# Substitutions in a nanobody against an ANTAR domain-containing protein

The target was an ANTAR domain-containing protein from Sphingomonadaceae.

Target sequence: MNPDDDDRSMRRRELLDSLKITRTIFARAGDVARATKLELGIQMLLDQRVSDRMLDLLAQSAAIAARDAAELVPAERH

Starting nanobody (VHH), numbered sequentially rather than by an antibody scheme: EVQLVESGGGLVQPGGSLTLSCAASGSTFPFFYMAWYRQAPGKKRELVAEITLNGYTDYMDSVKGRFTISRDNAKNSVYLQMNSLRAEDTAVYYCAAVDLDGRGYVIFHWGQGTLVTVSS

The two are predicted to dock like this:
């Protein structure tokens, strides 16, 4: 088993999960534009072979989107 | 608005060559990432070749040594030189480009596709 292949598979799974959570937050808030951008990234990961370079680009974008989505979650819902 | 237009597809015999072109309009900046994908009937779209702004390239194993991706940043264009074509290369070839919006979200652009048929 190649440790680099296992690490890459975990990156893809974690990124996919992050995008889905963030997309759901934007969709529930009615932010269709941001939800749609995230859905395109989700479909890219699900339906097409993507390179490590594309994973890097998506990961950077997902981090920005996750921070944006966190501003939409009310604190009182804890 | 960004538009990608592919050209250069056609019918070619096995062992032949084609050059695919993809011209982008509606952007004044080079894309960080451009690629060629292909989709054969009944199959998922697959990455064929990719090229980054700083010149990194990579290829799927089955096309290495036969296909060459290149880009012309001044024309906002990407090319795929296909040599030693085989029947299994028959597919619709799509140009893809990746951009970032002002907030840093990834934006995907796809062309309409150009058909390559490799047949006797």
């Amino acid at each position: 088993m190649n440790p680099d292949d296992d690490d890459r598979s975990m990156r893809r799974r974690e990124l996919l999960d992050s995008l889905k959570i963030t997309r759901t937050i934007f969709a529930r808030a009615g932010d269709v534009a941001r939800a749609t951008k995230l859905e395109l990234g989700i479909q890219m990961l699900l339906d097409q072979r993507v390179s490590d370079r594309m994973l890097d680009l998506l990961a950077q974008s997902a981090a920005i989107a996750a921070r944006d989505a966190a501003e939409l979650v009310p604190a009182e819902r804890h | 608005e960004v538009q990608l237009v592919e050209s250069g597809g056609g019918l070619v015999q096995p062992g032949g060559s084609l050059t695919l072109s993809c011209a982008a309009s509606g952007s004044t900046f080079p894309f960080f990432y451009m690629a060629w994908y292909r989709q054969a009937p009944g199959k998922k779209r697959e990455l064929v070749a990719e090229i980054t702004l700083n010149g990194y390239t990579d290829y799927m194993d089955s096309v290495k040594g036969r296909f060459t991706i290149s880009r012309d940043n001044a024309k906002n264009s990407v090319y795929l030189q296909m040599n030693s074509l085989r029947a299994e290369d028959t597919a619709v070839y799509y140009c893809a480009a990746v951009d970032l919006d002002g907030r840093g979200y990834v934006i995907f652009h796809w062309g309409q596709g150009t058909l390559v048929t490799v047949s006797s």

All structures and binding effects here were predicted by a model, and experiments might show something different.

## Step 1

Predicted affinity following G104→D/Y105→H/V106→A/F108→Y fell sharply against the starting design, which remained the running best. In the binder's original CDR3, Y105 had lain against target R34, K37, L38 and A65 and hydrogen-bonded to D68. Binder V106 and F108 had covered a hydrophobic patch including target M44, M54, L57 and L58. The variant could not be placed reliably, so poorer nonpolar packing was only a possible explanation.

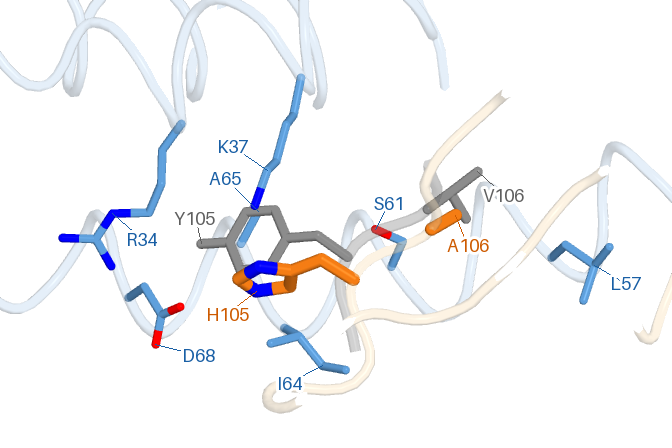
Y105→H/V106→A laid onto the earlier pose, with old side chains in gray, new ones in orange and target residues, including K37, S61 and D68, in blue. Only one of the repeated predictions is pictured each time, with dashes for its possible hydrogen bonds; the discussion ignores those that don't recur across predictions.

## Step 2

Relative to the running best, R103→K/G104→A greatly weakened the modelled association. Binder R103 had formed a salt bridge with target D68, and binder G104 had grazed target S61 and I64. No dependable complex emerged. Lysine preserved the charge, so its shorter reach or alanine's restriction of the CDR3 backbone may have mattered.

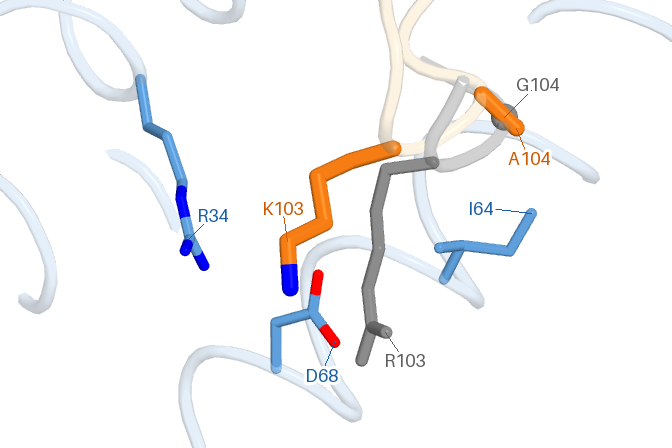
R103→K/G104→A with target R34, I64 and D68.

## Step 3

Introducing Y33→L/D101→Y/G104→A/Y105→H lowered predicted affinity steeply. The set removed the acid that had paired binder D101 with target K37, shrank the ring at 105 and replaced a CDR1 tyrosine resting on target M54 and L57. With the binding geometry left uncertain, the loss could not be traced to any one of these.

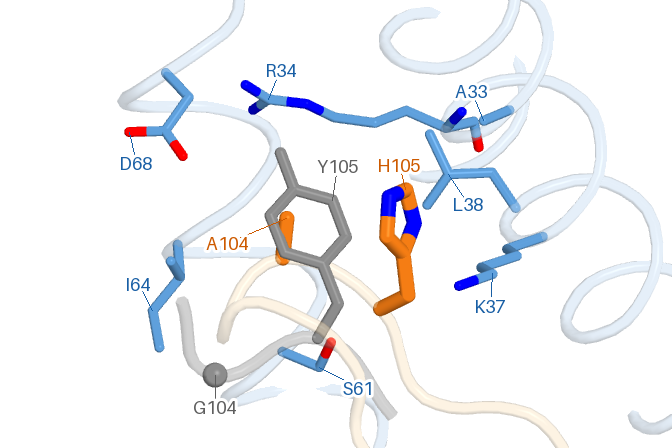
Y105→H/G104→A with target R34, K37, S61 and D68.

## Step 4

Per the model, Y33→I/D99→G/R103→D probably boosted affinity, and the variant became the running best. Binder I33 kept the packing against target M54 and L57 and added R53. Reversing the charge at binder 103 moved its salt bridge from target D68 to K37, while position 99 had no lasting contact before or after.

The framework contacts shifted too. Binder Y37 gained target M54 and a hydrogen bond to the R49 backbone, and binder L47 met target S51. Binder Y37 and R45 left target Q48, and binder F108 left target L40. The gain may have reflected this broader reseating.

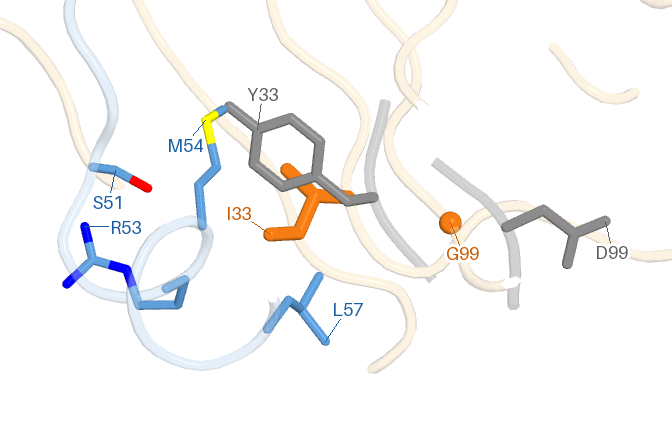
Y33→I/D99→G with target S51, R53, M54 and L57.

## Step 5

For F32→L/Y56→F/Y59→R/Y105→L, computed binding was steady, and the set was not kept. Binder L105 still touched target R34 and K37 but gave up L38, A65 and the hydrogen bond to D68, suggesting that this bond was dispensable here. Binder L32 retained target L57, binder F56 loosened from target R53, and position 59 stayed clear. New packing between binder D103 and target R34 may have offset the losses.

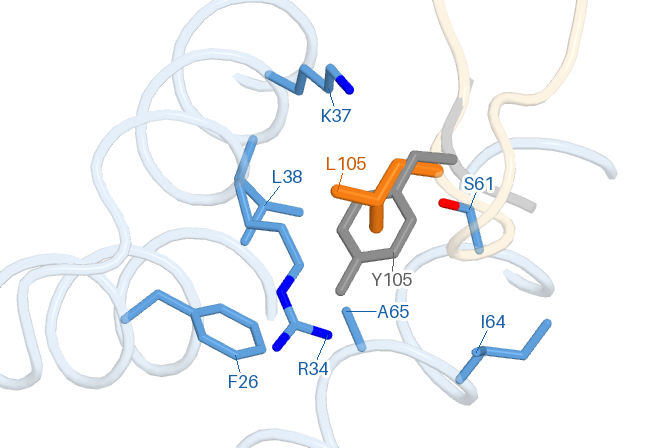
Y105→L with target R34, K37, L38 and A65.

## Step 6

Following Y56→N/D58→R/L100→H, predicted affinity decreased from that of the running best. In CDR2, binder D58 had formed a salt bridge with target R53, whereas arginine set two positive charges side by side. Binder N56 also lost most of the tyrosine's packing there, and H100 only brushed target L57 and Q60. Elsewhere, binder I107 gained target K37 and binder V98 lost target M54. Poorer complementarity around target R53 was a plausible cause.

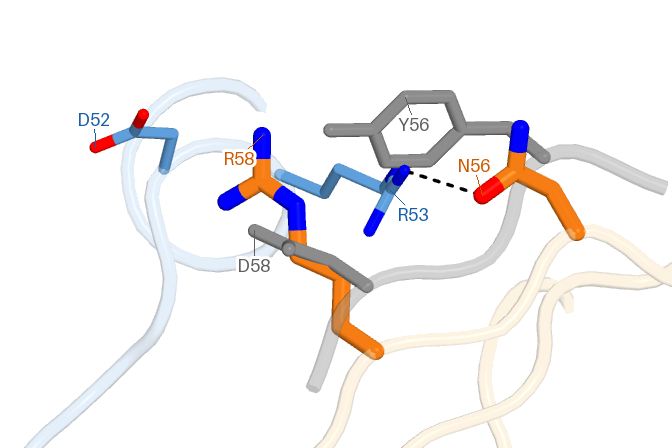
D58→R/Y56→N with target D52 and R53.

## Step 7

Compared with the running best, Y56→K/D101→R/Y105→T severely weakened the predicted association, leaving no trustworthy pose. Binder R101 replaced an acidic partner of target K37 with a like charge, and binder K56 replaced a ring that had rested on target R53. Repulsion may have combined with threonine's inability to span the surface that binder Y105 had covered.

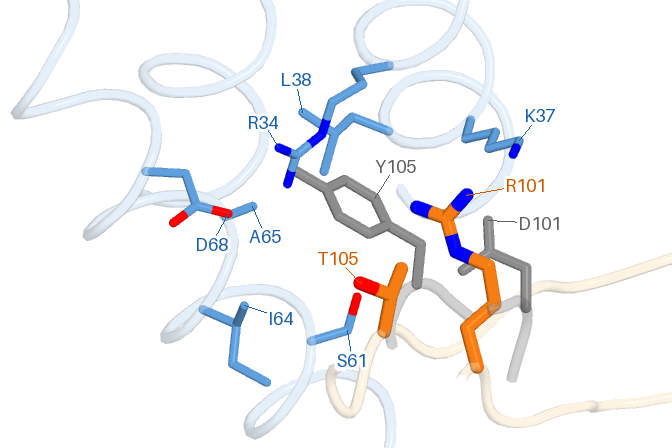
Y105→T/D101→R with target R34, K37, L38 and D68.

## Step 8

Introducing F32→Y/V106→A left predicted affinity about the same, and the running best stood. Binder Y32 lay against target L57 as phenylalanine had. Binder A106 lost some packing with target S61 but kept L57, L58 and the backbone hydrogen bond to S61. A bond made through the main chain can survive a smaller side chain, which may explain the tolerance.

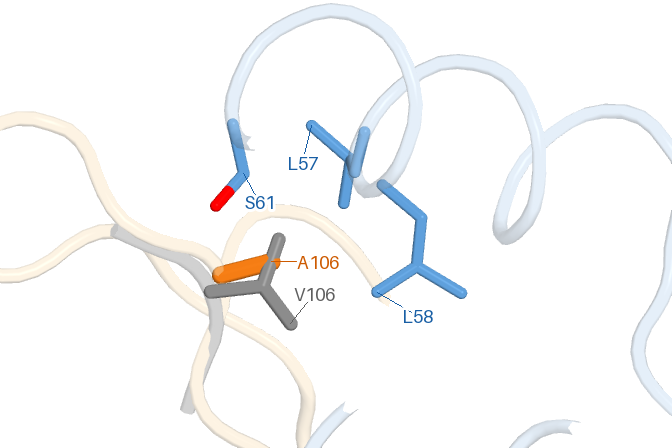
V106→A with target L57, L58 and S61.

## Step 9

For A35→S/Y56→F/D101→S/F108→Y, modelled binding was much lower. Binder S101 lost the salt bridge to target K37, and binder Y108 brought a hydroxyl into nonpolar surroundings at target L40 and M44. Binder S35 and Y37 lost touch with target M54, Y37 also lost its bond to target R49, and binder F56 only skimmed target R53. A new bridge from binder D103 to target R34 apparently did not compensate.

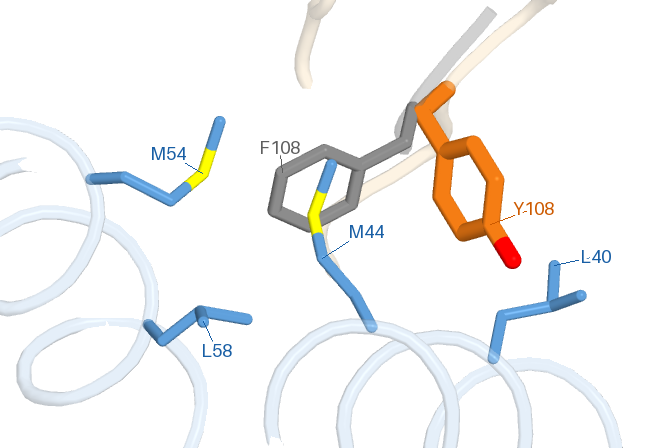
F108→Y with target L40, M44, M54 and L58.

## Step 10

Per the model, F32→A/E50→Q/Y105→D/F108→L probably lowered affinity by a wide margin. Binder E50 had hydrogen-bonded to target S51 and paired with R53, and glutamine removed its charge. The other substitutions took away aromatic rings, and one put an acid where binder Y105 had bonded to the acidic target D68. Any of these could have contributed, but the new contacts could not be established.

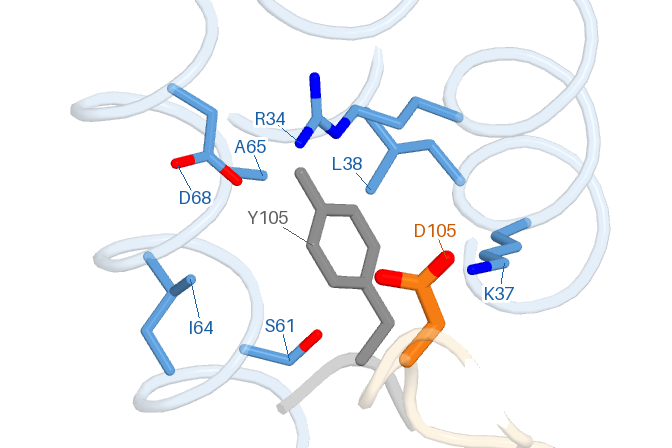
Y105→D laid onto the earlier pose, with target R34, K37 and D68.

## Step 11

Predicted affinity following Y56→E/Y59→L/F108→I was maintained, and the running best did not change. Binder E56 exchanged ring packing for a salt bridge with target R53, and binder L59 stayed off the interface. Binder I108 still met target M44, suggesting that a branched aliphatic side chain could stand in for the ring in this setting.

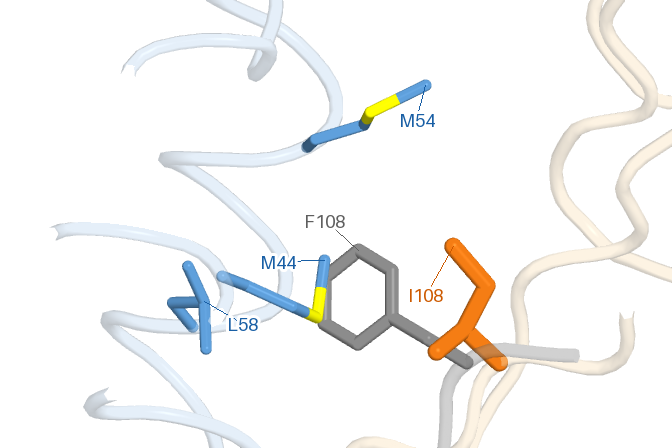
F108→I with target M44, M54 and L58.

## Step 12

Relative to the running best, L100→N/D101→L/G104→Q/Y105→A greatly weakened the computed association. Binder N100 and L101 made no persistent contact, so the bridge from 101 to target K37 disappeared. Of the tyrosine's partners, binder A105 retained only target K37. Binder Q104 kept the backbone bond to target S61 and added I64, seemingly too little to replace the lost charge pairing and surface.

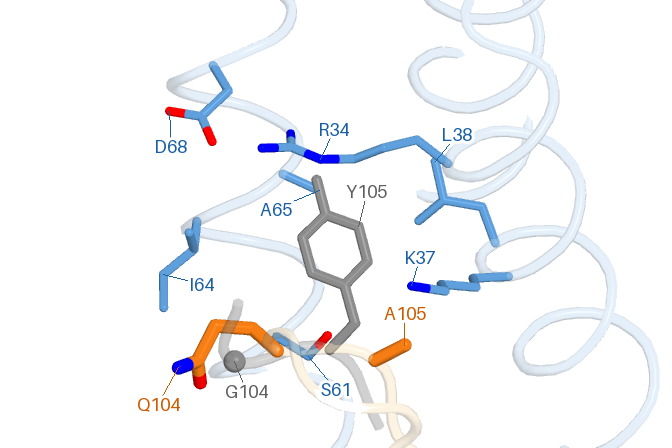
Y105→A/G104→Q with target K37, S61, I64 and D68.

## Step 13

Introducing F32→V/V98→L/D103→F kept predicted affinity level, and the set was not carried forward. Binder V32 still reached target L57, and the longer binder L98 covered target L57 as well as M54. Binder F103 gave up the salt bridge to target K37 for glancing contact with K37 and I64. Either that bridge mattered little or the extra packing balanced its loss.

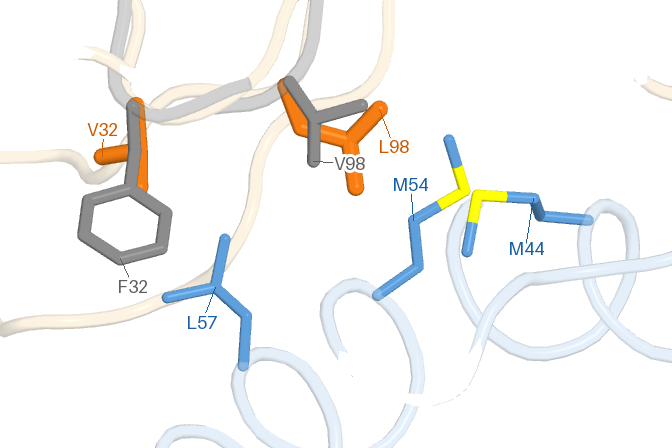
V98→L/F32→V with target M44, M54 and L57.

## Step 14

According to the model, T52→V/G104→Y/Y105→P/V106→Y probably cut affinity sharply. Binder 104 and 106 both lost their backbone hydrogen bonds to target S61, and proline at 105 lost the bond to target D68. The segment was left with packing alone, against target R34, L38, L57 and S61, while binder V52 stayed marginal at target R53. Bulky rings flanking a proline may have distorted the loop.

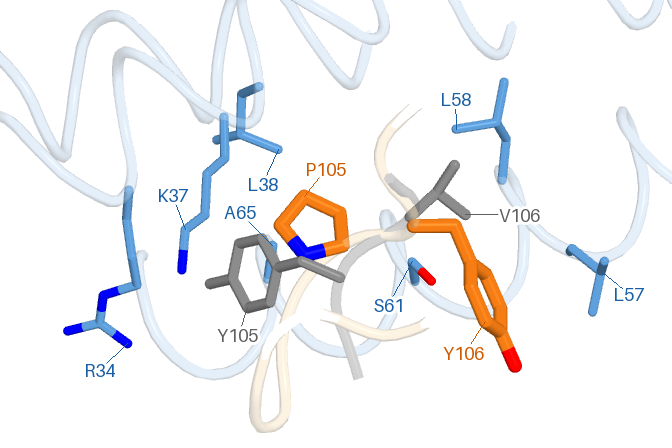
Y105→P/V106→Y with target R34, L38, L57 and S61.

## Step 15

For T52→S/V106→A, predicted binding was higher, and both substitutions entered the running best. In CDR2, binder S52 settled against target R53, which threonine had only grazed. Binder A106 kept target L58 and the backbone bond to S61, with less packing than valine. Since V106→A had been part of a neutral pair in step 8, serine seemed the likelier contributor, although it was not tested alone.

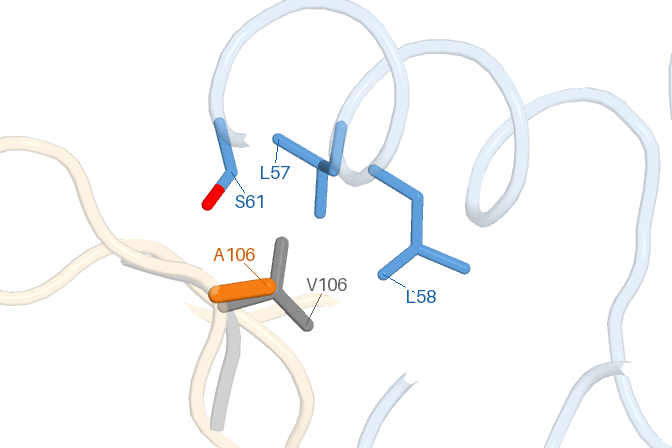
V106→A with target L57, L58 and S61.

## Step 16

Following T28→S/F32→Y/Y56→R/V98→G, predicted affinity increased, giving a new running best. The substituted residues' own contacts did not explain this. Binder 28 and 32 were off the interface, binder R56 sat near the like-charged target R53, and binder G98 hardly reached target M54 and L57.

Elsewhere, binder E50 gained packing with target R53, binder L100 met target Q60, and binder D103 regained a salt bridge with target K37. Glycine at 98 may have let CDR3 settle differently, but its effect was not isolated.

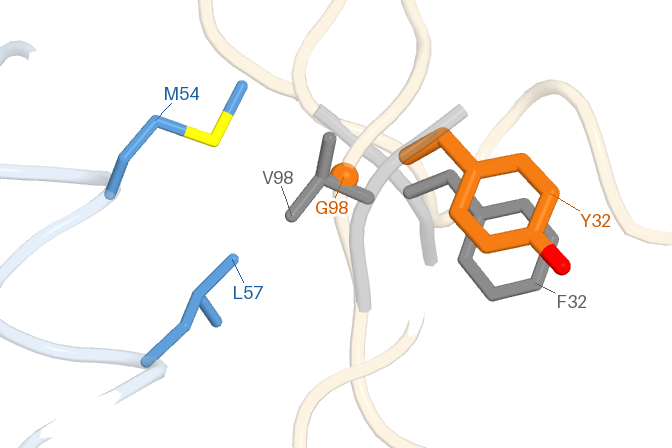
V98→G/F32→Y with target M54 and L57.

## Step 17

Against the running best, I33→Y/L100→T/A106→Y strongly weakened the modelled association. Binder Y33 kept target M54 but lost R53 and L57, and binder T100 surrendered most of leucine's contact with target L57 and Q60. Binder Y106 kept its contacts and added target L40, and binder Y32 reached target L57. However, binder S52 and D58 both disengaged from target R53, suggesting that the larger rings had shifted the binder at CDR2's expense.

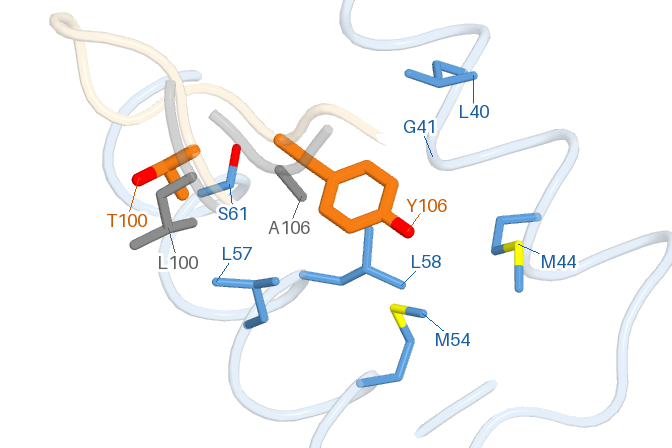
A106→Y/L100→T with target L40, L57, L58 and S61.

## Step 18

Introducing L100→Y/I107→L/F108→Y greatly lowered expected affinity. Binder Y100 preserved the packing with target L57 and Q60 and added a hydrogen bond to Q60, while position 107 remained out of contact. Binder Y108 held target M44 and M54 but lost L58. These modest changes did not account for so large a drop, though burying a hydroxyl in the hydrophobic patch may have been costly.

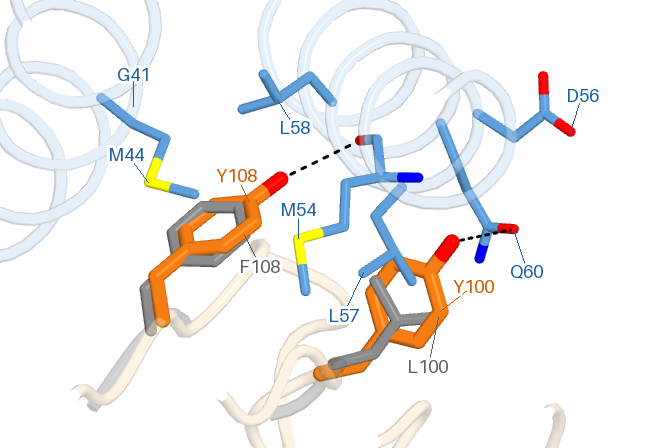
F108→Y/L100→Y with target M44, M54, L57, L58 and Q60.

## Step 19

Per the model, R56→H/G99→L/Y105→F/F108→W probably reduced affinity severely, and no reliable complex was obtained. Binder F105 lacked the hydroxyl that had bonded to target D68, and binder H56 replaced the arginine beside target R53. Binder L99 and W108 added bulk where glycine had skimmed target L57 and phenylalanine had fitted against M44, M54 and L58. Crowding was a possible cause.

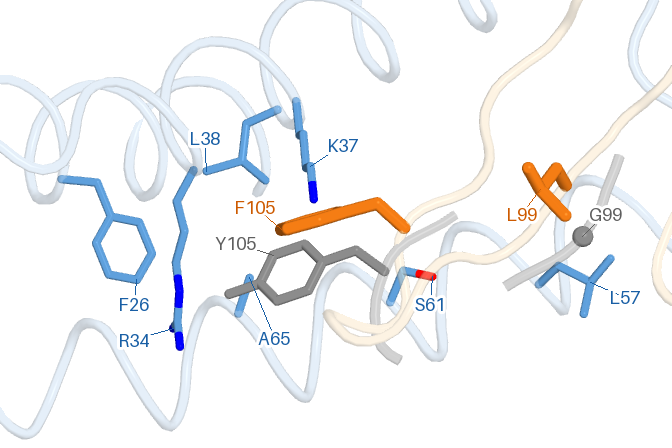
Y105→F/G99→L with target R34, K37, L38 and L57.

## The final design

The best design came from step 16 and was predicted to bind far better than the start. It carried T28→S/F32→Y/Y33→I/T52→S/Y56→R/V98→G/D99→G/R103→D/V106→A, and its interface was modelled with confidence.

Final sequence: EVQLVESGGGLVQPGGSLTLSCAASGSSFPFYIMAWYRQAPGKKRELVAEISLNGRTDYMDSVKGRFTISRDNAKNSVYLQMNSLRAEDTAVYYCAAGGLDGDGYAIFHWGQGTLVTVSS

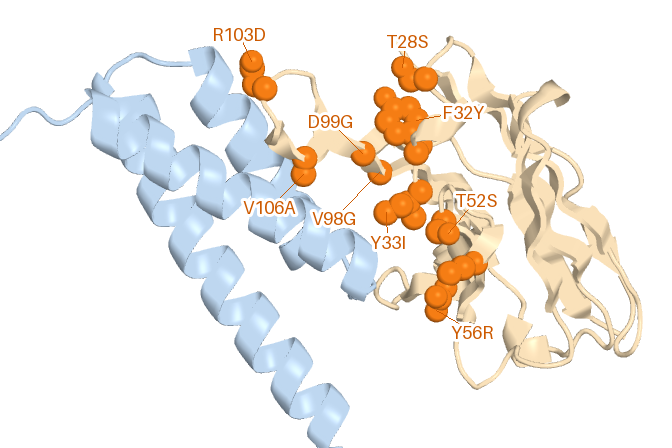
The final complex, with the target in pale blue, the binder in pale orange and side chains that differ from the start as orange spheres.

## What the predictions favored

Substitutions always came in groups, so these preferences were inferred. The predictions favored nonpolar cover for target M44, M54, L57 and L58, supplied by binder I33, L100, A106, F108 and framework W110. Isoleucine was tolerated at 108, whereas every set with tyrosine, tryptophan or leucine there fared much worse.

In CDR3, they favored glycine at 104 and alanine or valine at 106, with the backbone bonded to target S61. Binder Y105 covered target R34, K37, L38, I64 and A65 and bonded to D68, and leucine was its only replacement in a set that held level.

The target's basic residues were best matched by acids: binder D101 and the more replaceable D103 at target K37, and binder E50 and D58, beside a small S52, at target R53. Binder 56 accepted either charge. Overall, the predictions argued against removing the acids at binder 50, 58 or 101, replacing G104, putting a large ring at 106, or adding a hydroxyl at 108.